User: What surface does this minibinder cover on holo-[acyl-carrier-protein] synthase from Paenibacillus?

Target: MIIGIGTDLLDIARVQAILKQPSGERFLQRVLTPAERELAAGRGGRLAEFTAGRFAAKEAVVKALGCGIGREVGFGDIEVLPDAKGKPHCRLSEASLGRLAAGGTDVRGLIVHLSITHSDTAAMAYAMAELRA

Starting binder: RVREFVRRFMRANPPPPDFDPSTALSMEAVAFDASLSEELPPDEEVLAVRREAREAYRDGDYERFLEVLRRYAQ

Folding the sequences together gives this model.
Amino acid sequence: MIIGIGTDLLDIARVQAILKQPSGERFLQRVLTPAERELAAGRGGRLAEFTAGRFAAKEAVVKALGCGIGREVGFGDIEVLPDAKGKPHCRLSEASLGRLAAGGTDVRGLIVHLSITHSDTAAMAYAMAELRA
Amino acid sequence: RVREFVRRFMRANPPPPDFDPSTALSMEAVAFDASLSEELPPDEEVLAVRREAREAYRDGDYERFLEVLRRYAQ
């Protein structure tokens, strides 16, 4: 059963401007998990595009769940890594699943599907949350 | 010192023209926390503004996040 969908569209230039500030590395640490930062290091100069994609993805995920980035789910609670086929795979932390359940969201059998795309100037993500019986 | 920092941050990071609490709040709050941690030692006033901004962020309350920044910018 589909319980929600979420989308997010983000100008890559906004991320690029933040990354150019002295606080850029701290921003990355707050948005990306350690594994995502390792993946970003291999991107060869498209760091802003990669980060924008992950930011948009995480926003889309929480929109699909009916919440925002905040008390129940933080950026560090959502990890987006490629699966064996190279497709983005979304994983929620156990702690965030516990907080969602405490807030009334049914998380038993929760699956979040994710797609990320880019243009020259923007990153977009689409997320769909479903409960599998 | 916090007052001057917050004023500078708000000029450099204006709120988006359209209100979107799920998108704009998250990016602004994360950038604020990162910039505060980079530029100021964590004295009592810095920790107070960080805590208030984080509480607004955790509650998804963009209006409250902006109110916190405006109050400390006065």

Model: The binder's second helix lies across a hydrophobic patch formed by target L10, I18, F27, F55 and F75. Around it are charged target residues, including R14, R26, R30 and E59. The binder's third helix reaches a target loop carrying I69 and R71. All structures and outcomes here are computed, not measured, so real binding may differ. Each variant is compared with the template, the best design so far.

User: What does V30L do?

Model: It ranks about the same, so the template stays. In the second helix, valine and leucine both rest against target F27, R30 and F75. Binder A24 gains a backbone hydrogen bond to target R14, while binder R58 comes near the like charge of target R71.

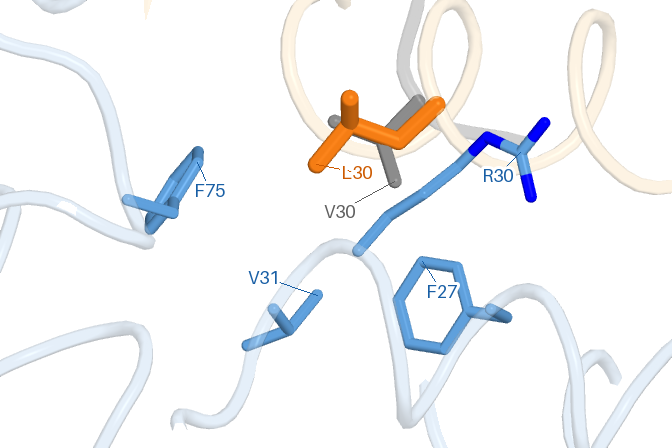
V30L beside target F27, R30, V31 and F75, with the old side chain gray, the new one orange and target residues blue. Each close-up shows one of several predicted models, with close polar atoms joined by dashes; the description keeps to bonds found in a majority of the models.

User: How does F19E+M27L fare?

Model: It comes out far ahead in the prediction and becomes the template. The loop residue F19 has no steady partner, whereas glutamate there forms a salt bridge with target R14. In the second helix, leucine keeps methionine's contacts with target L10, R14 and F55 but loses I18. Binder P16 also settles against R14, and binder N13 hydrogen-bonds to target Q21. The new charge pair plausibly helps, but neither mutation can be credited separately.

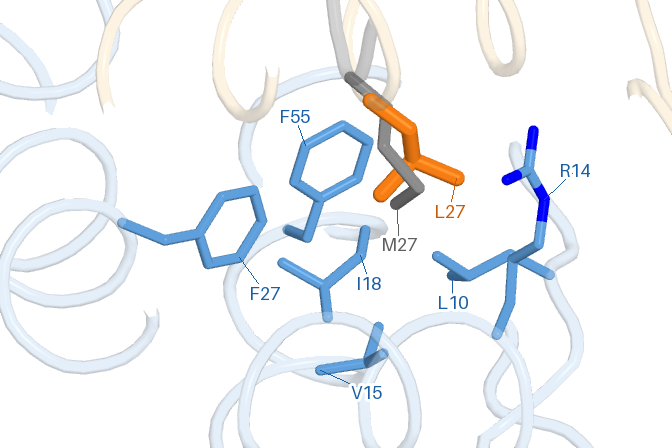
M27L among target L10, R14, V15, I18, F27 and F55.

User: What about S26R+A31V?

Model: The modelled interaction gets much weaker, and both mutations are dropped. Binder S26 fits against target F55 and F75 and hydrogen-bonds to E59. Arginine makes a salt bridge with E59 and reaches target I69, but leaves both aromatic rings. Binder position 31 touches target I18 and F27 as either alanine or valine. Arginine may be too bulky for the serine's site, though valine could contribute too.

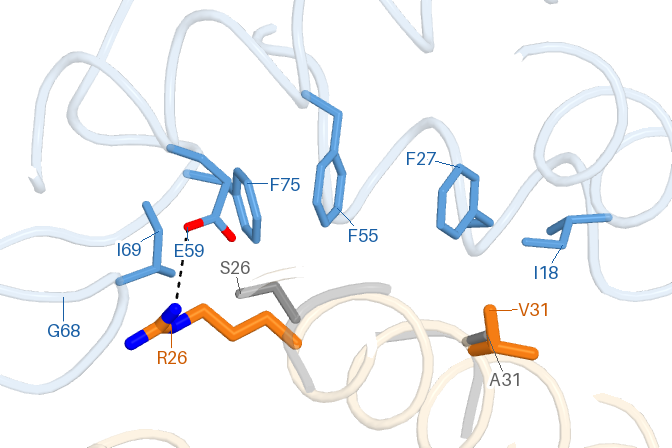
S26R+A31V with target I18, F27, F55, E59, I69 and F75.

User: And V30L+R58Q?

Model: This variant ranks better, and both mutations are carried forward. L30 covers the same target residues as valine. In the third helix, glutamine stays against target R71 and adds hydrogen bonds to it, including one between backbones, while binder A31 loses touch with target F27. Since V30L alone was neutral on the starting binder, removing a positive charge beside R71 seems the likelier explanation.

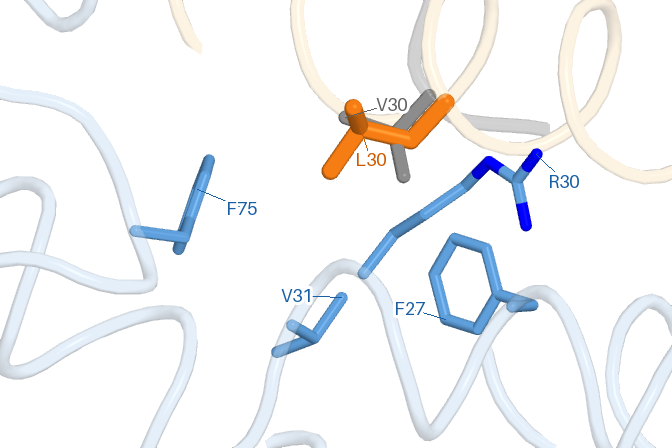
V30L next to target F27, R30, V31 and F75.

User: What happens with L27F+E28R?

Model: The prediction is essentially level, leaving the template unchanged. Phenylalanine extends leucine's contacts with target R14 and F55 to L10, V15, I18 and F27. Its neighbour at binder position 28, however, trades a salt bridge with R14 for a like charge close by. Broader packing and poorer electrostatics may cancel, but the pair does not separate them.

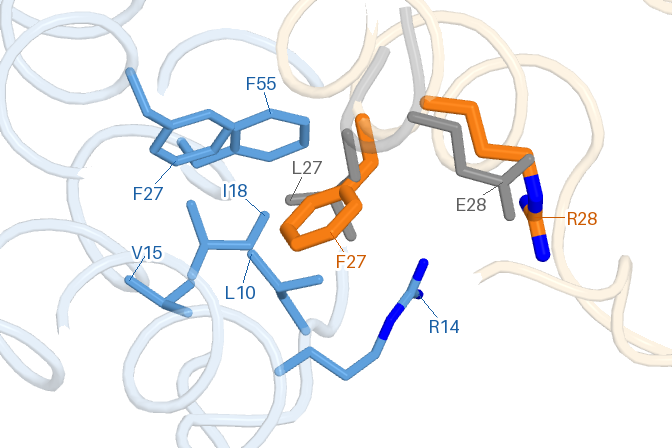
L27F+E28R among target L10, R14, V15, I18, F27 and F55.

User: How does S37Q+Y57V compare?

Model: It is predicted to bind more weakly and is set aside. Like serine, glutamine at binder position 37 lies against target R26 and hydrogen-bonds to R30. In the third helix, tyrosine rests on target I69, which the shorter valine hardly reaches. Binder Q58 also loses a hydrogen bond to target R71. A looser hold on that loop may be the cost, although neither mutation is tested alone.

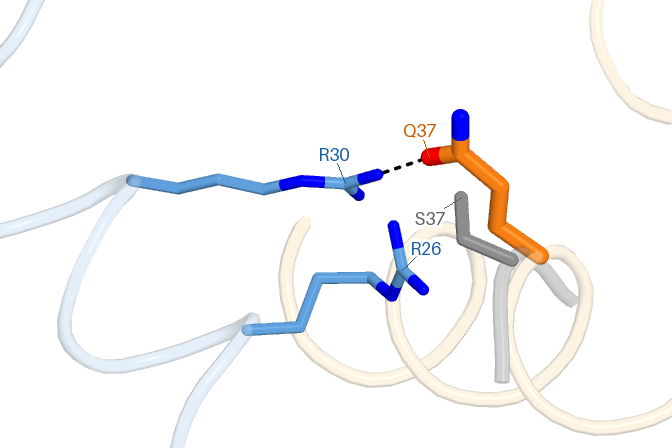
S37Q beside target R26 and R30.

User: What does L30F do?

Model: It falls far behind in the prediction, so leucine stays. The ring keeps target F27 and F75 and reaches V31 and F55, but gives up target R30. Elsewhere, binder S26 leaves F75, and binder Q58 loses its backbone hydrogen bond to target R71. The patch is hydrophobic, yet a large, rigid ring here seems to disturb the surrounding fit.

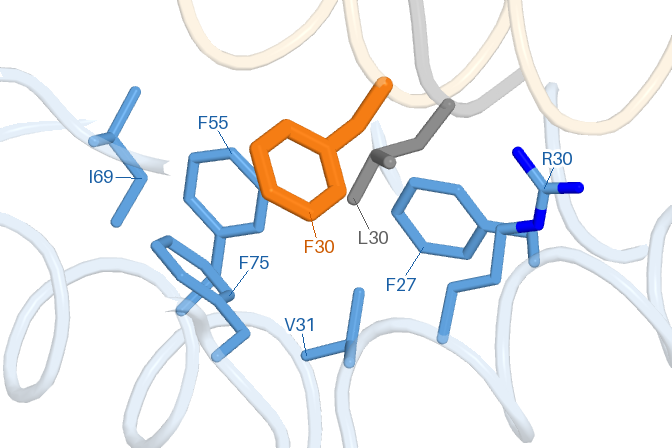
L30F with target F27, R30, V31, F55, I69 and F75.

User: What about E19L?

Model: It ranks far worse, and the template keeps E19. Glutamate pairs with target R14, a salt bridge that leucine cannot make. The variant's placement on the target is too uncertain to describe new contacts. Still, this single mutation suggests that the loop's negative charge matters.

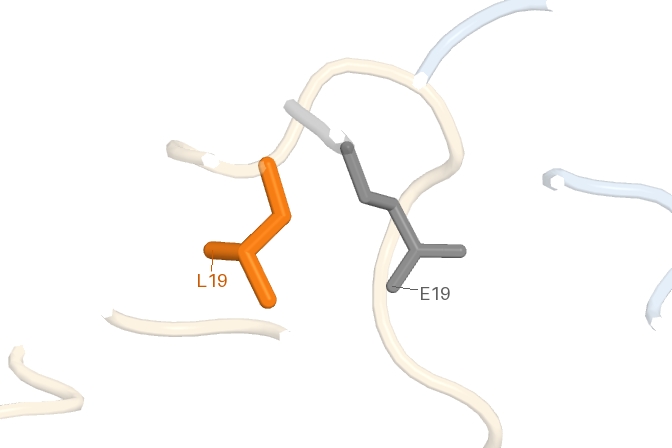
E19L, with the old binder laid onto the new pose and no target residue near enough to draw.

User: How does S35N+E38A fare?

Model: Predicted binding is much weaker, so neither mutation is kept. Both sit late in the second helix. Asparagine retains serine's hydrogen bond to target S23 and adds one to Q21. Alanine touches target R26 but loses glutamate's salt bridge to it, along with the packing against target P22 and S23. Uncovering that loop may be costly, though the asparagine cannot be ruled out.

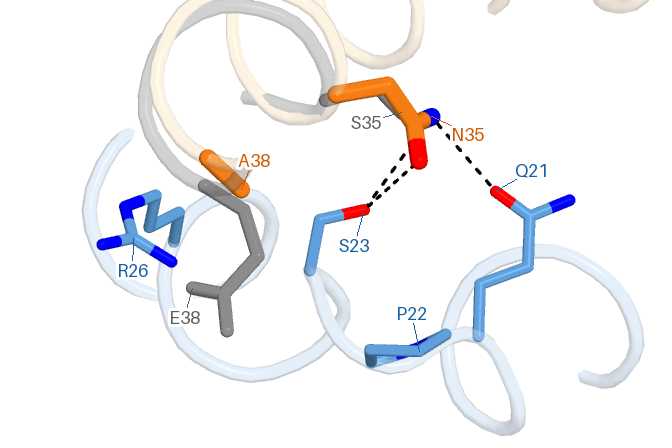
S35N+E38A near target Q21, P22, S23 and R26.

User: And P16A+Q58E?

Model: The ranking hardly moves, and the template stands. In the binder's loop, proline leans on target R14, while alanine only grazes it. Glutamate at position 58 replaces glutamine's hydrogen bonds to target R71 with a salt bridge. That could be an even exchange, or a gain masked by losing the proline.

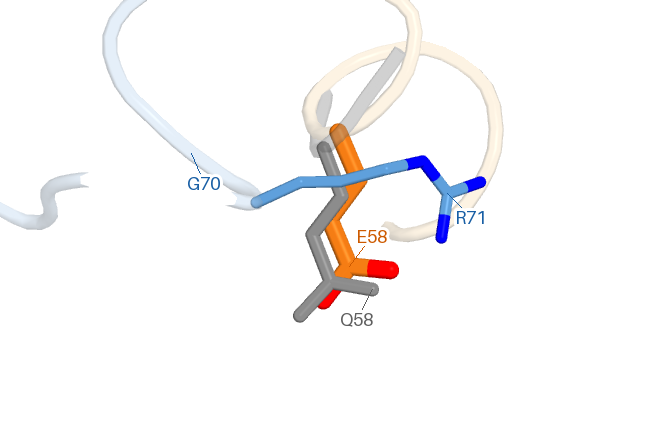
Q58E beside target G70 and R71.

User: What happens with Q58L?

Model: The modelled interaction gets stronger, and L58 joins the template. Leucine gives up the hydrogen bonds to target R71 but lies against both G70 and R71, and binder E55 gains a salt bridge with R71. Arginine has a hydrocarbon stem as well as a charged tip, so this loop may be well served by nonpolar packing at position 58 with an acid nearby.

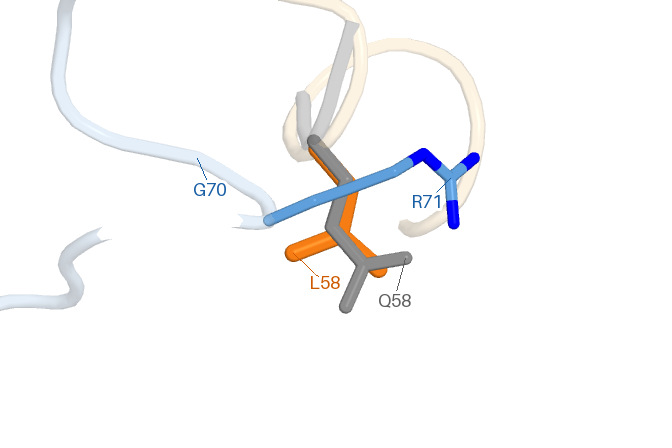
Q58L beside target G70 and R71.

User: How does S26R+R50L compare?

Model: It comes out far behind in the prediction and is dropped. Arginine at position 26 touches target I69 and F75 and hydrogen-bonds to the I69 backbone, but loses serine's contacts with F55 and E59. In the third helix, R50L removes a like charge near target R30 without making a steady contact. Binder A34 and S37 also lose their contacts with that arginine. Both variants containing S26R rank far worse, which points toward it without isolating it.

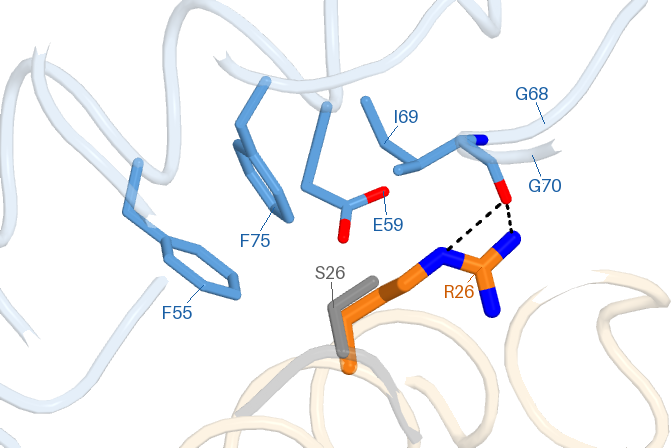
S26R among target F55, E59, G68, I69, G70 and F75.

User: What does L30R do?

Model: It ranks worse, so L30 remains. The arginine preserves leucine's contacts with target F27, R30 and F75 and adds V31, but brings a positive charge close to the target's own R30. Binder L27 also slips away from target L10. Repulsion and a charge in hydrophobic surroundings probably outweigh the extra reach.

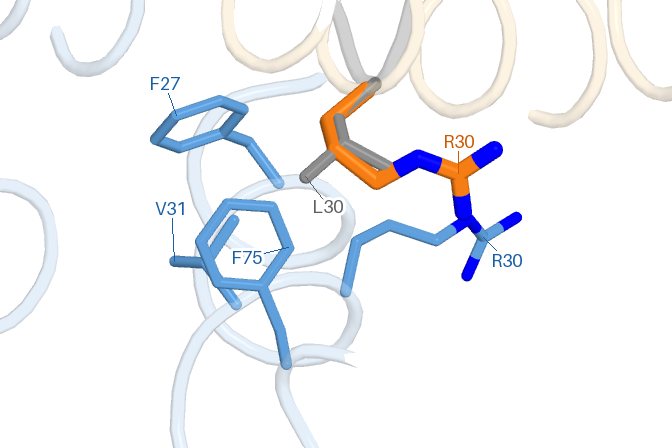
Binder L30R with target F27, R30, V31 and F75.

User: What about R50K?

Model: Predicted binding is about the same, and the template keeps arginine. Either side chain leaves a positive charge near target R30, so the swap says little about whether that charge is a burden.

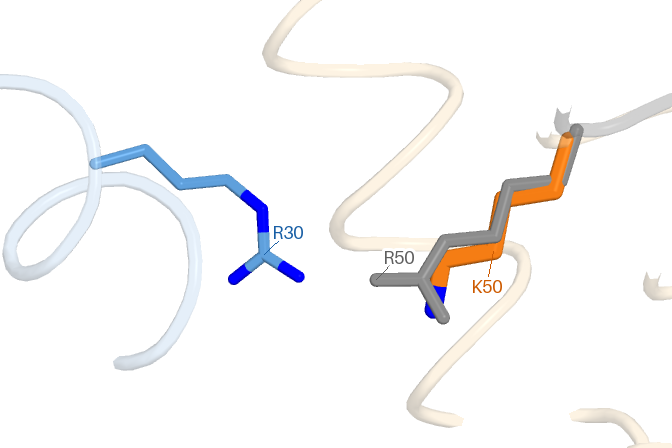
R50K near target R30.

User: How does E38H fare?

Model: It ranks level with the template and is not adopted. Histidine still covers target P22 and S23 but loses the salt bridge to R26. That bridge therefore looks dispensable when the loop stays covered, consistent with the idea that E38A gives up useful packing.

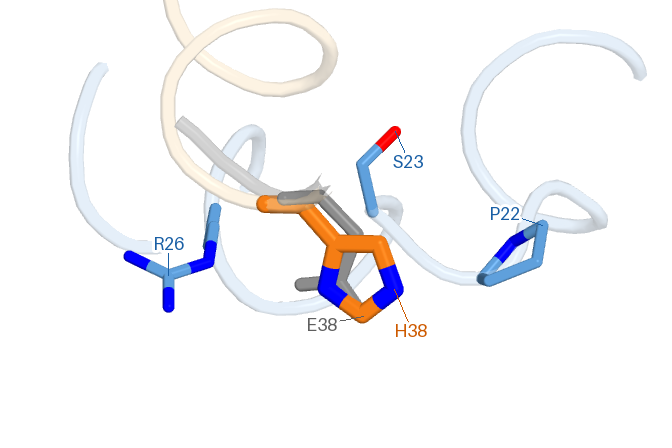
E38H beside target P22, S23 and R26.

User: And P14W?

Model: The modelled interaction is much as before, so proline stays. Both side chains at this loop position only brush target R14, and tryptophan's large ring apparently finds nothing to rest on.

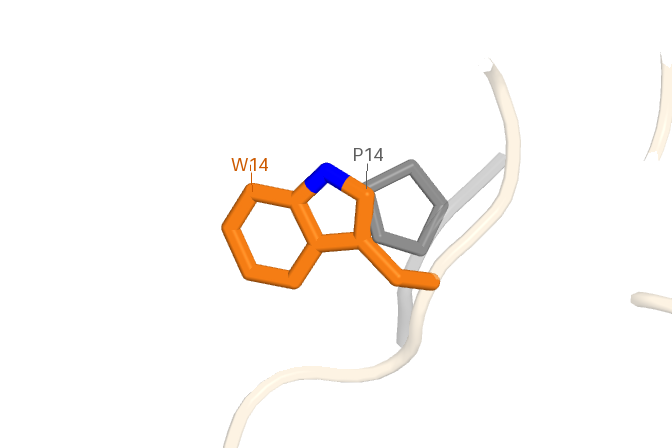
P14W, with no target residue near enough to draw.

User: Which design ranks best overall?

Model: The one carrying F19E+M27L+V30L+R58L, with position 58 reached by way of glutamine. It is predicted to bind far more tightly than the starting binder, and its interface is modelled with confidence.

Its sequence: RVREFVRRFMRANPPPPDEDPSTALSLEALAFDASLSEELPPDEEVLAVRREAREAYLDGDYERFLEVLRRYAQ

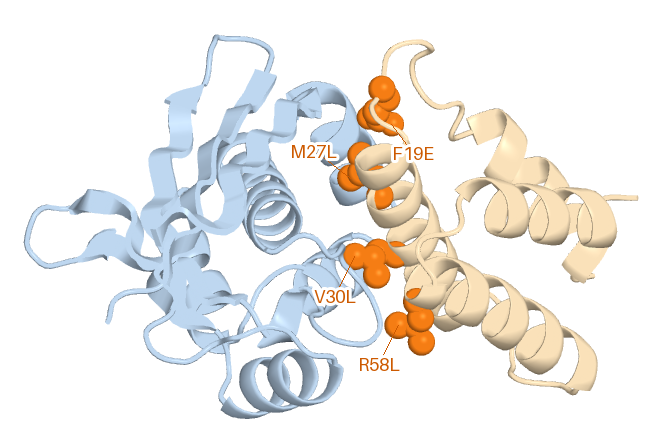
The whole final complex, with the target pale blue, the binder pale orange and side chains that differ from the start as orange spheres.

User: What does this target want from a binder?

Model: The predictions favor a helix that lays medium-sized hydrophobic side chains on the central patch, with binder L27 against target L10 and F55, and leucine or valine at position 30 against target F27 and F75. Beside them, they favor a small, polar serine at position 26, hydrogen-bonded to target E59.

Around the rim, they favor acids facing the target's arginines, most clearly binder E19 at R14, accompanied by E28 at R14, D33 at R30, and E55 and D59 at R71. The target's loops appear to reward packing, from binder Y57 and L58 over I69 to R71, and from glutamate or histidine at position 38 over P22 and S23.

The predictions argue against phenylalanine or arginine at binder position 30 and leucine at position 19. Less certainly, because the evidence comes from paired mutations, they also disfavor arginine at position 26 and short side chains at positions 38 and 57.